How does a binder grip a loop that offers greasy side chains and exposed polar groups side by side? Hydrocarbon needs a close-fitting cover, while any amide buried along with it needs a hydrogen-bond partner to replace water. That is the problem posed by this site on a DUF1871 domain-containing protein from Spirosoma, and the binder here is a nanobody.

The target sequence is MIRLGELRNQIYESIDTLLWEEWDPIAINNIAPRDEYQSYTPQLYSLAINGAAIDEVADALLRIEQEKMGLDGDSQHCRAVAEKIVAVTKKLALG

The starting nanobody is QVQLQESGGGLVQAGGSLRLSCAASGSVTNFAAMGWYRQAPGKEREFVAAISREGYAIYADSVKGRFTISRDNAKNTVYLQMNSLKPEDTAVYYCAVSTAPRGGEAYWGQGTQVTVSS

The predicted pose of the binder on its target:
Amino acid sequence: MIRLGELRNQIYESIDTLLWEEWDPIAINNIAPRDEYQSYTPQLYSLAINGAAIDEVADALLRIEQEKMGLDGDSQHCRAVAEKIVAVTKKLALG
Amino acid sequence: QVQLQESGGGLVQAGGSLRLSCAASGSVTNFAAMGWYRQAPGKEREFVAAISREGYAIYADSVKGRFTISRDNAKNTVYLQMNSLKPEDTAVYYCAVSTAPRGGEAYWGQGTQVTVSS
């Protein structure tokens, strides 16, 4: 049985990795420092651990793209990443 | 294939300015991101700045407010305007480009020397 603290760390690290590897909205993950998106991880972790729906997570990603980064926003991509965030959170919580 | 050509390096007194350019040529255009790294003797390569295709720029804390990155997508060229230069900015500056998000390739230039004398 995984300790609760280890479970939460695994979920947090999985979300952190998804932001870097899958989200990467400005396409810098092979030329910028690894920590570029890490300031956003706490917000998405909080949504995930509290059971947010895929749409809620996708909207949070889209708002970051639009409001923090000044992009038009890619709602389809944000939804795809949100699906993975919710899925990995559920998978780890059930184990 | 991508070839990167940096220019604009040189010797400058502290407080001075330099403008680096990096022109990309080859079969890939409209890079997803372009940027700059630097490496001083005996130190690891350090991130300086990057700019997305759309113009979103990110900077290392050590250069914020002094350096400005920009790009000209029609010329496949990225620029680094370096103001208020300090001896600590002395390094070889390398251009980098990323061809595409998720699954793209990164390419690096040969570097251009910047030396800031006190």

Numbering runs sequentially along each chain and follows no antibody scheme. Every structure and outcome here is computed, not measured in an assay.

The site centres on the target's loop from P25 to P33, with helical E36 and M69 nearby. The nanobody meets it with its three binding loops, CDR1 to CDR3, and with framework residues Y37 and F47. Each candidate makes substitutions in the running best nanobody and is compared with it.

The binder is first altered by P101R in CDR3, and its predicted grip stays about the same. Proline packs against target A27; arginine keeps that contact and adds hydrogen bonds to the backbone of target D24 and P25. Neighbouring binder R102 loses its packing on target E22, which may offset the gain. The starting design remains the running best.

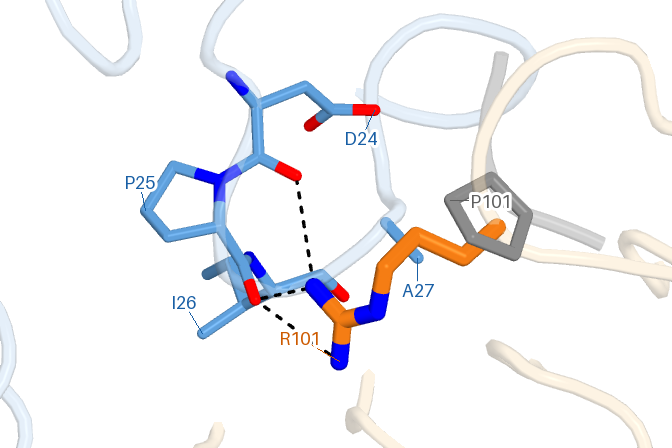
P101R beside target D24, P25, I26 and A27, with the old side chain in gray, the new one in orange and target residues in blue. Dashes in these pictures mark polar contacts in a single prediction; some don't hold up in repeat predictions, and the text doesn't count them.

With Y56L in CDR2 and S98H in CDR3, the binder is predicted to hold the target far less firmly. Tyrosine had rested on target I26 and M69, and serine had hydrogen-bonded to target N30. The candidate has no reliable pose, so there are no new contacts to read. Histidine may be too bulky for the serine's place, but either change could be responsible, and both are dropped.

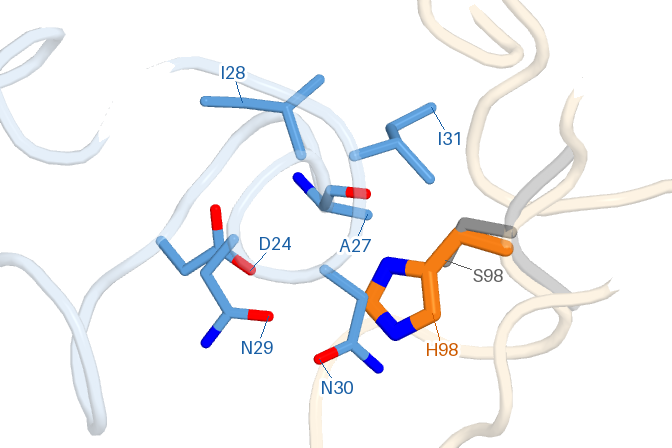
S98H with target A27, I28, N30 and I31.

Carrying S98D alone, the binder is predicted to bind better than the running best. Aspartate keeps the hydrogen bond to target N30 and also packs against N30 and I31. A carboxylate is a good acceptor for an asparagine's amide, which plausibly outweighs the packing lost by binder Y37, F47 and A96. D98 is carried forward.

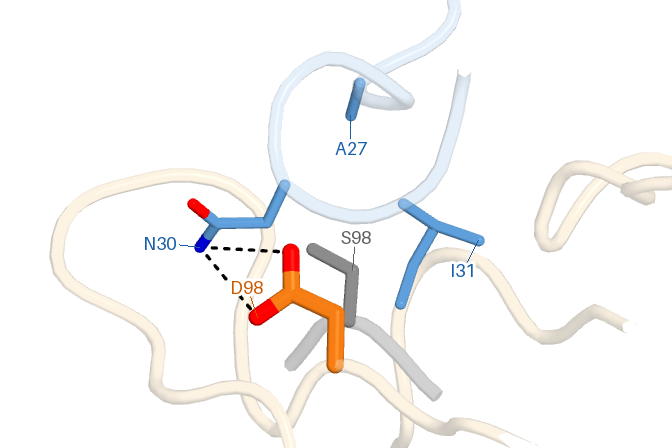
S98D with target A27, N30 and I31.

The prediction is that S52A in CDR2 and A106V in CDR3 together strengthen binding. Alanine sits against target I26 as serine did, without bringing a hydroxyl to a greasy surface. At 106, alanine only grazed target N30 and I31, whereas the larger valine packs against both. Binder R102 also regains packing on target E22. The credit is shared, and both substitutions join the running best.

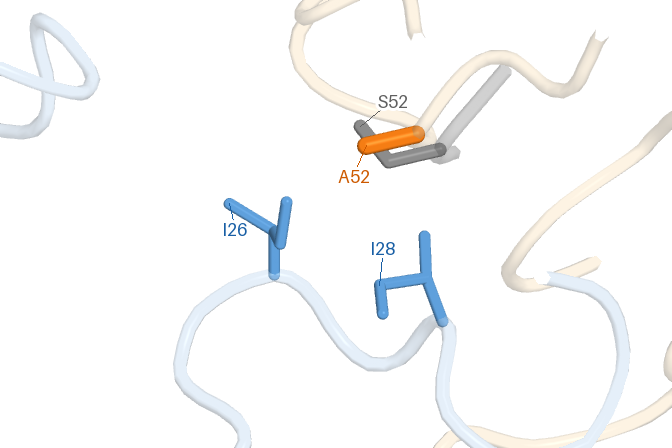
S52A with target I26 and I28.

Next come A32G in CDR1, Y56V in CDR2, and P101R and R102G in CDR3, and the modelled grip tightens. Binder G32 gives up a faint touch on target A27, and V56 keeps target I26 but lets go of M69. R101 packs on target A27 and hydrogen-bonds to the backbone of P25, while G102 surrenders the old arginine's bonds to the backbone of target E21 and E22. Elsewhere, binder I58 gains target A32 and binder E54 loses target L71.

So many lost contacts make the gain hard to explain. P101R changed little by itself, so perhaps it works better beside a flexible glycine than beside another arginine. All four are carried forward.

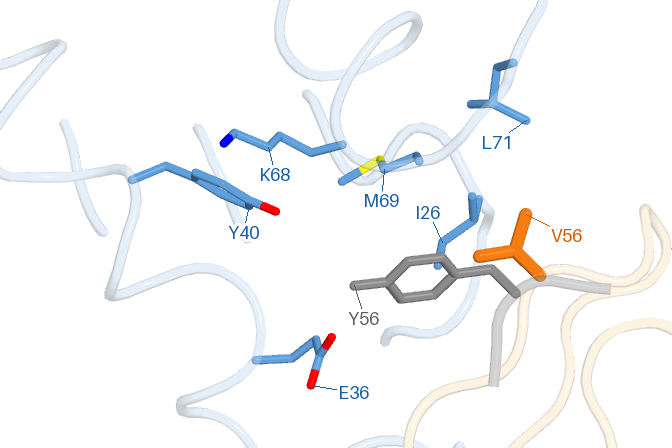
Y56V with target I26, M69 and L71.

With A52L and V56L in CDR2, plus D98H and G102I in CDR3, the expected hold is far weaker. The old residues covered target I26 from 52 and 56, bonded to target N30 from 98 and brushed target A27 from 102. No dependable pose emerges for their replacements. All are larger, so crowding is a reasonable suspicion. L56 and H98 have again appeared together, and their effects remain inseparable. The running best stands.

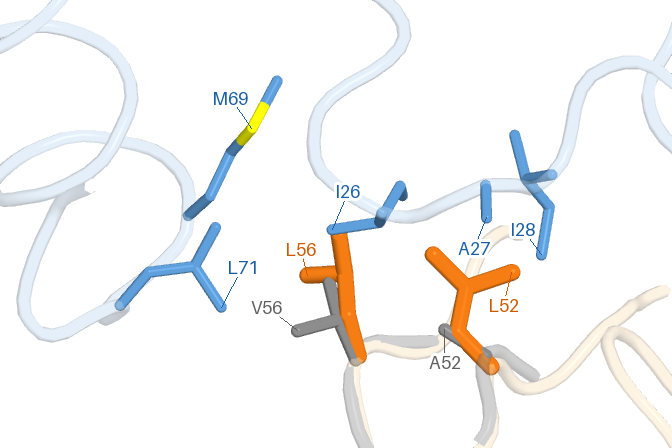
A52L and V56L near target I26, I28 and M69, with the variant laid onto the earlier design's pose.

Carrying G103M and V106S in CDR3, the binder is predicted to bind worse than the running best. Methionine, like glycine, only skims target N30. Serine withdraws from the packing that valine made on target N30 and I31, and binder I58 loses target A32. A small polar group is probably a poor cover for isoleucine, and neither change is kept.

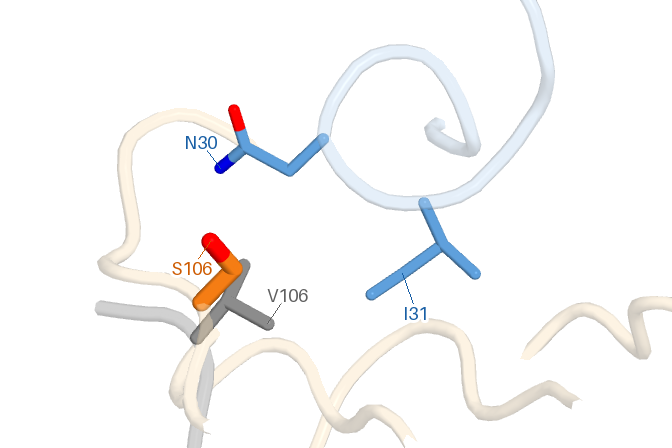
V106S with target N30 and I31.

The calculation says that R101Y and G104W, both in CDR3, greatly weaken binding. Tyrosine makes no lasting contact where arginine engaged target P25 and A27. Tryptophan hardly reaches target N30, and the hydrogen bond from glycine's backbone to that residue disappears. Glycine can adopt backbone shapes that other residues resist, which may be what this bond needs. The pair is discarded.

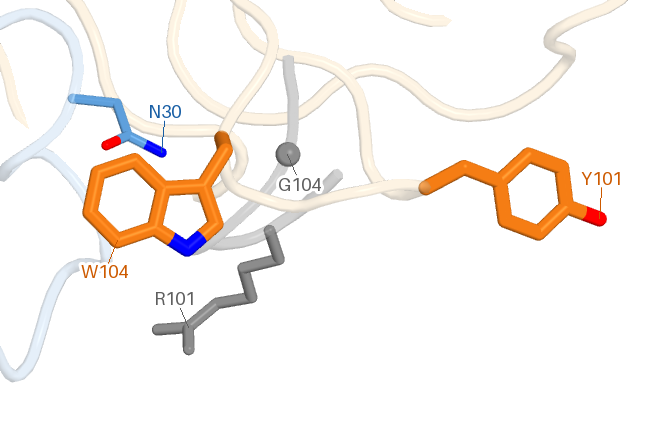
R101Y and G104W with target N30, the old binder laid onto the new pose.

The binder is altered by G35P in CDR1 and G102L, G104D and V106I in CDR3, and its predicted grip loosens sharply. Proline packs more closely than glycine on target I31, and isoleucine keeps valine's contacts. But L102 drifts off target A27, D104 loses the backbone bond to target N30, and binder D98 stops packing on N30. Extra packing, including binder F47 on target A32, apparently cannot make up for this disturbance. Nothing is carried forward.

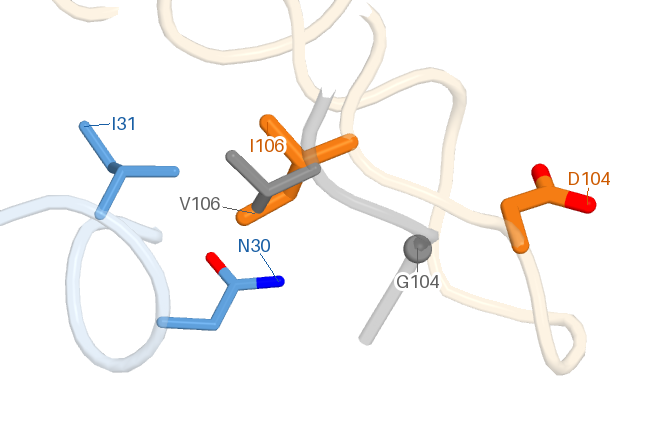
V106I and G104D with target N30 and I31.

With A52P, E54D and I58K in CDR2, and V106I in CDR3, the modelled hold is much less firm. The new contacts look attractive: proline adds target I28 to I26, and lysine forms salt bridges with target D35 and E36. D54 stays peripheral, and I106 packs as valine did. However, position 58 loses target A32, and binder V56 shifts from target I26 to M69. Exposed salt bridges may repay little of that lost packing, though the contacts do not settle the cause. The running best is unchanged.

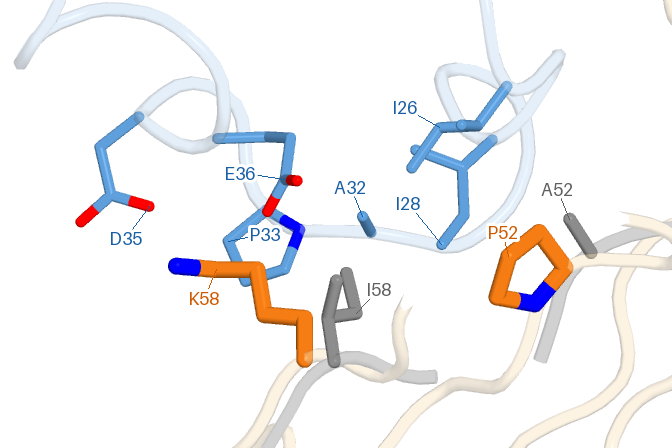
I58K and A52P with target I26, I28, A32, D35 and E36.

Carrying V56Y in CDR2 and R101M in CDR3, the binder is expected to bind worse than the running best. Tyrosine keeps target I26 and recovers M69. Methionine still packs on target A27, but cannot donate arginine's hydrogen bond to the backbone of P25. That bond may matter in this setting, or valine may simply fit better at 56. Both originals stay.

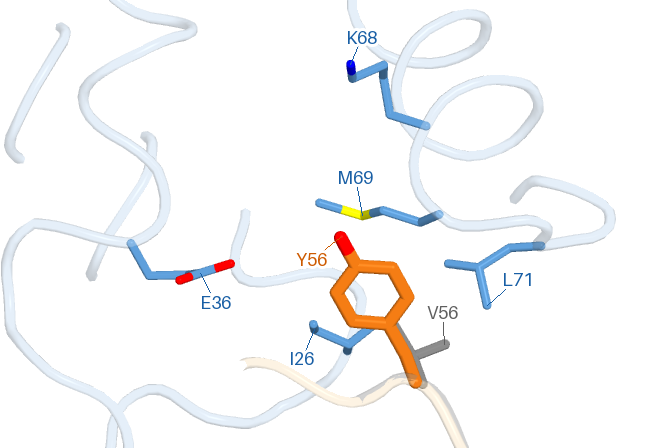
V56Y with target I26, M69 and L71.

The prediction for A33K, a lone change in CDR1, is far weaker binding. The binder's alanine nestles against target I28 and I31, and with lysine no trustworthy pose is found. A long, charged side chain probably has neither room nor a partner between those isoleucines. A33 is retained.

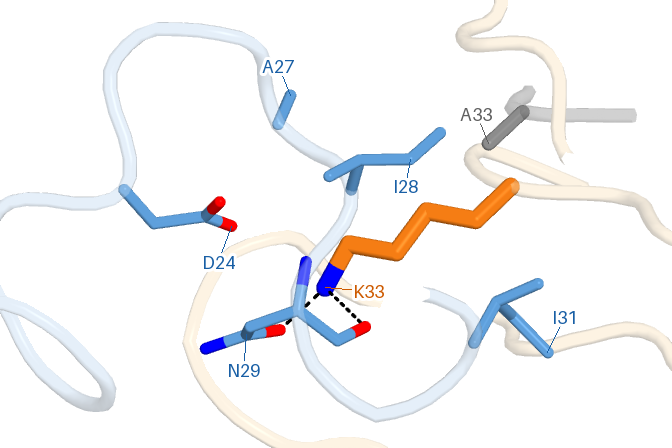
A33K with target I28, I31 and neighbouring loop residues.

The binder is altered by I51F in CDR2, and its computed grip loosens. Isoleucine only brushed target I28, and phenylalanine makes no stable contact at all. Binder A33 also loses its packing on I28, suggesting that the ring disturbs the way the nanobody presents nearby residues. I51 stays.

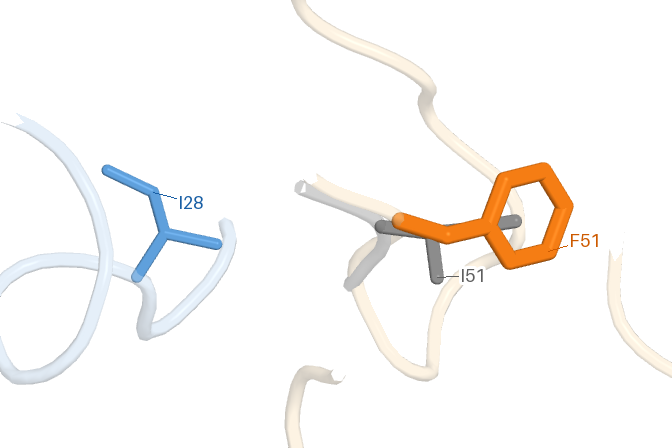
I51F with target I28.

With I51S and I58A in CDR2, and R101L and G102F in CDR3, the predicted hold is far weaker. Position 51 remains marginal, but alanine at 58 is too short to pack on target A32 and E36. Leucine loses the bond to target P25 and scarcely meets A27, which F102 now covers. Binder F47 and A50 gain packing, seemingly too little to compensate, and the candidate is set aside.

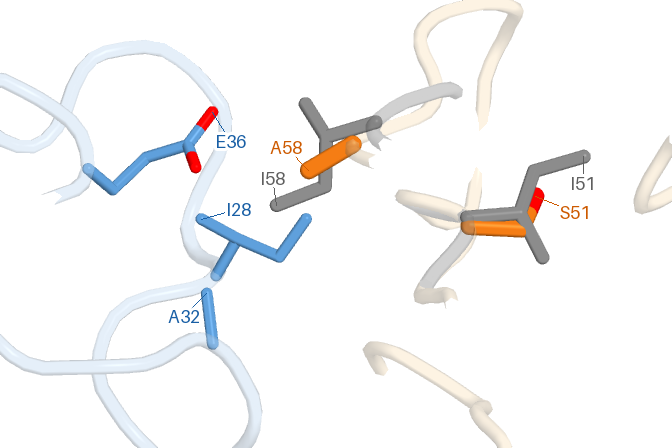
I58A and I51S with target I28, A32 and E36.

Carrying D98T and G102W in CDR3, the binder is predicted to bind far worse than the running best. Threonine packs on target I31 but loses aspartate's hydrogen bond to N30. Tryptophan covers target A27 more fully than glycine, while binder A33 and V106 lose target I31 and binder A96 gains it. Both the missing bond and the added bulk are plausible causes. Neither change is kept.

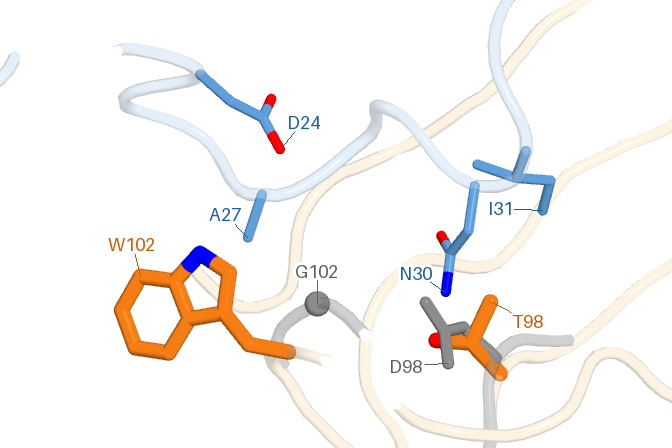
D98T and G102W with target A27, N30 and I31.

The computed effect of A96S and G104Y in CDR3 is weaker binding. Serine, like alanine, only grazes target I31. Tyrosine loses glycine's backbone bond to target N30, although binder G103 now makes one instead. That replacement may soften the loss, but the running best stands.

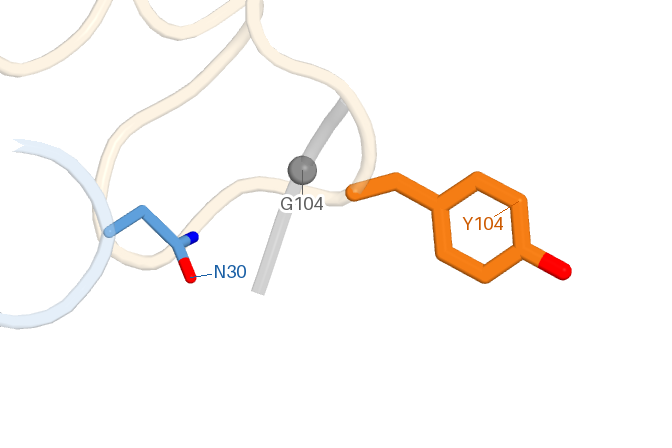
G104Y with target N30.

The best design overall combines A32G, S52A, Y56V, S98D, P101R, R102G and A106V. It has a confidently modelled interface and is predicted to bind far better than the start.

Its sequence is QVQLQESGGGLVQAGGSLRLSCAASGSVTNFGAMGWYRQAPGKEREFVAAIAREGVAIYADSVKGRFTISRDNAKNTVYLQMNSLKPEDTAVYYCAVDTARGGGEVYWGQGTQVTVSS

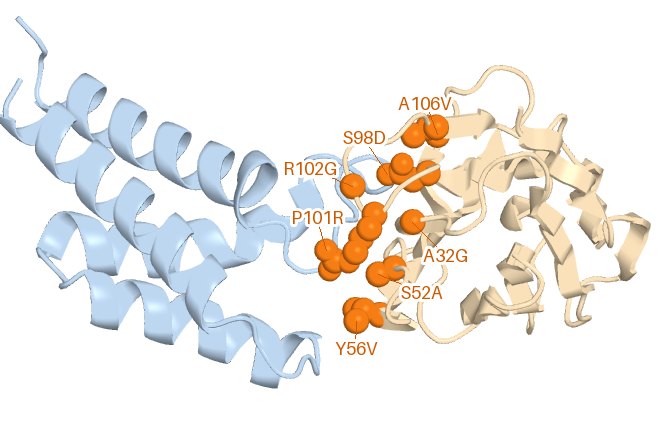
The whole final complex, with the target in pale blue, the binder in pale orange and side chains that differ from the start as orange spheres.

For this target, the predictions favor a polar grip on N30 surrounded by compact hydrophobic packing. The binder's D98 is the best-supported choice, since it improves on serine by itself. G104 reaches N30 through its backbone, and every replacement loses that bond, though always in the company of other changes. Binder R101 and Y37 supply hydrogen bonds to the backbone of target P25 and I31, respectively.

Around these, the predictions favor small or branched nonpolar residues on the binder: A33 against target I28 and I31, A52 and V56 against target I26, I58 against target A32 and E36, and V106 against target N30 and I31. They argue against lysine at 33 and phenylalanine at 51. More tentatively, because the changes came in groups, they discourage replacing glycine at 102 or 104 with anything bulky, or trading the packing at 58 for salt bridges.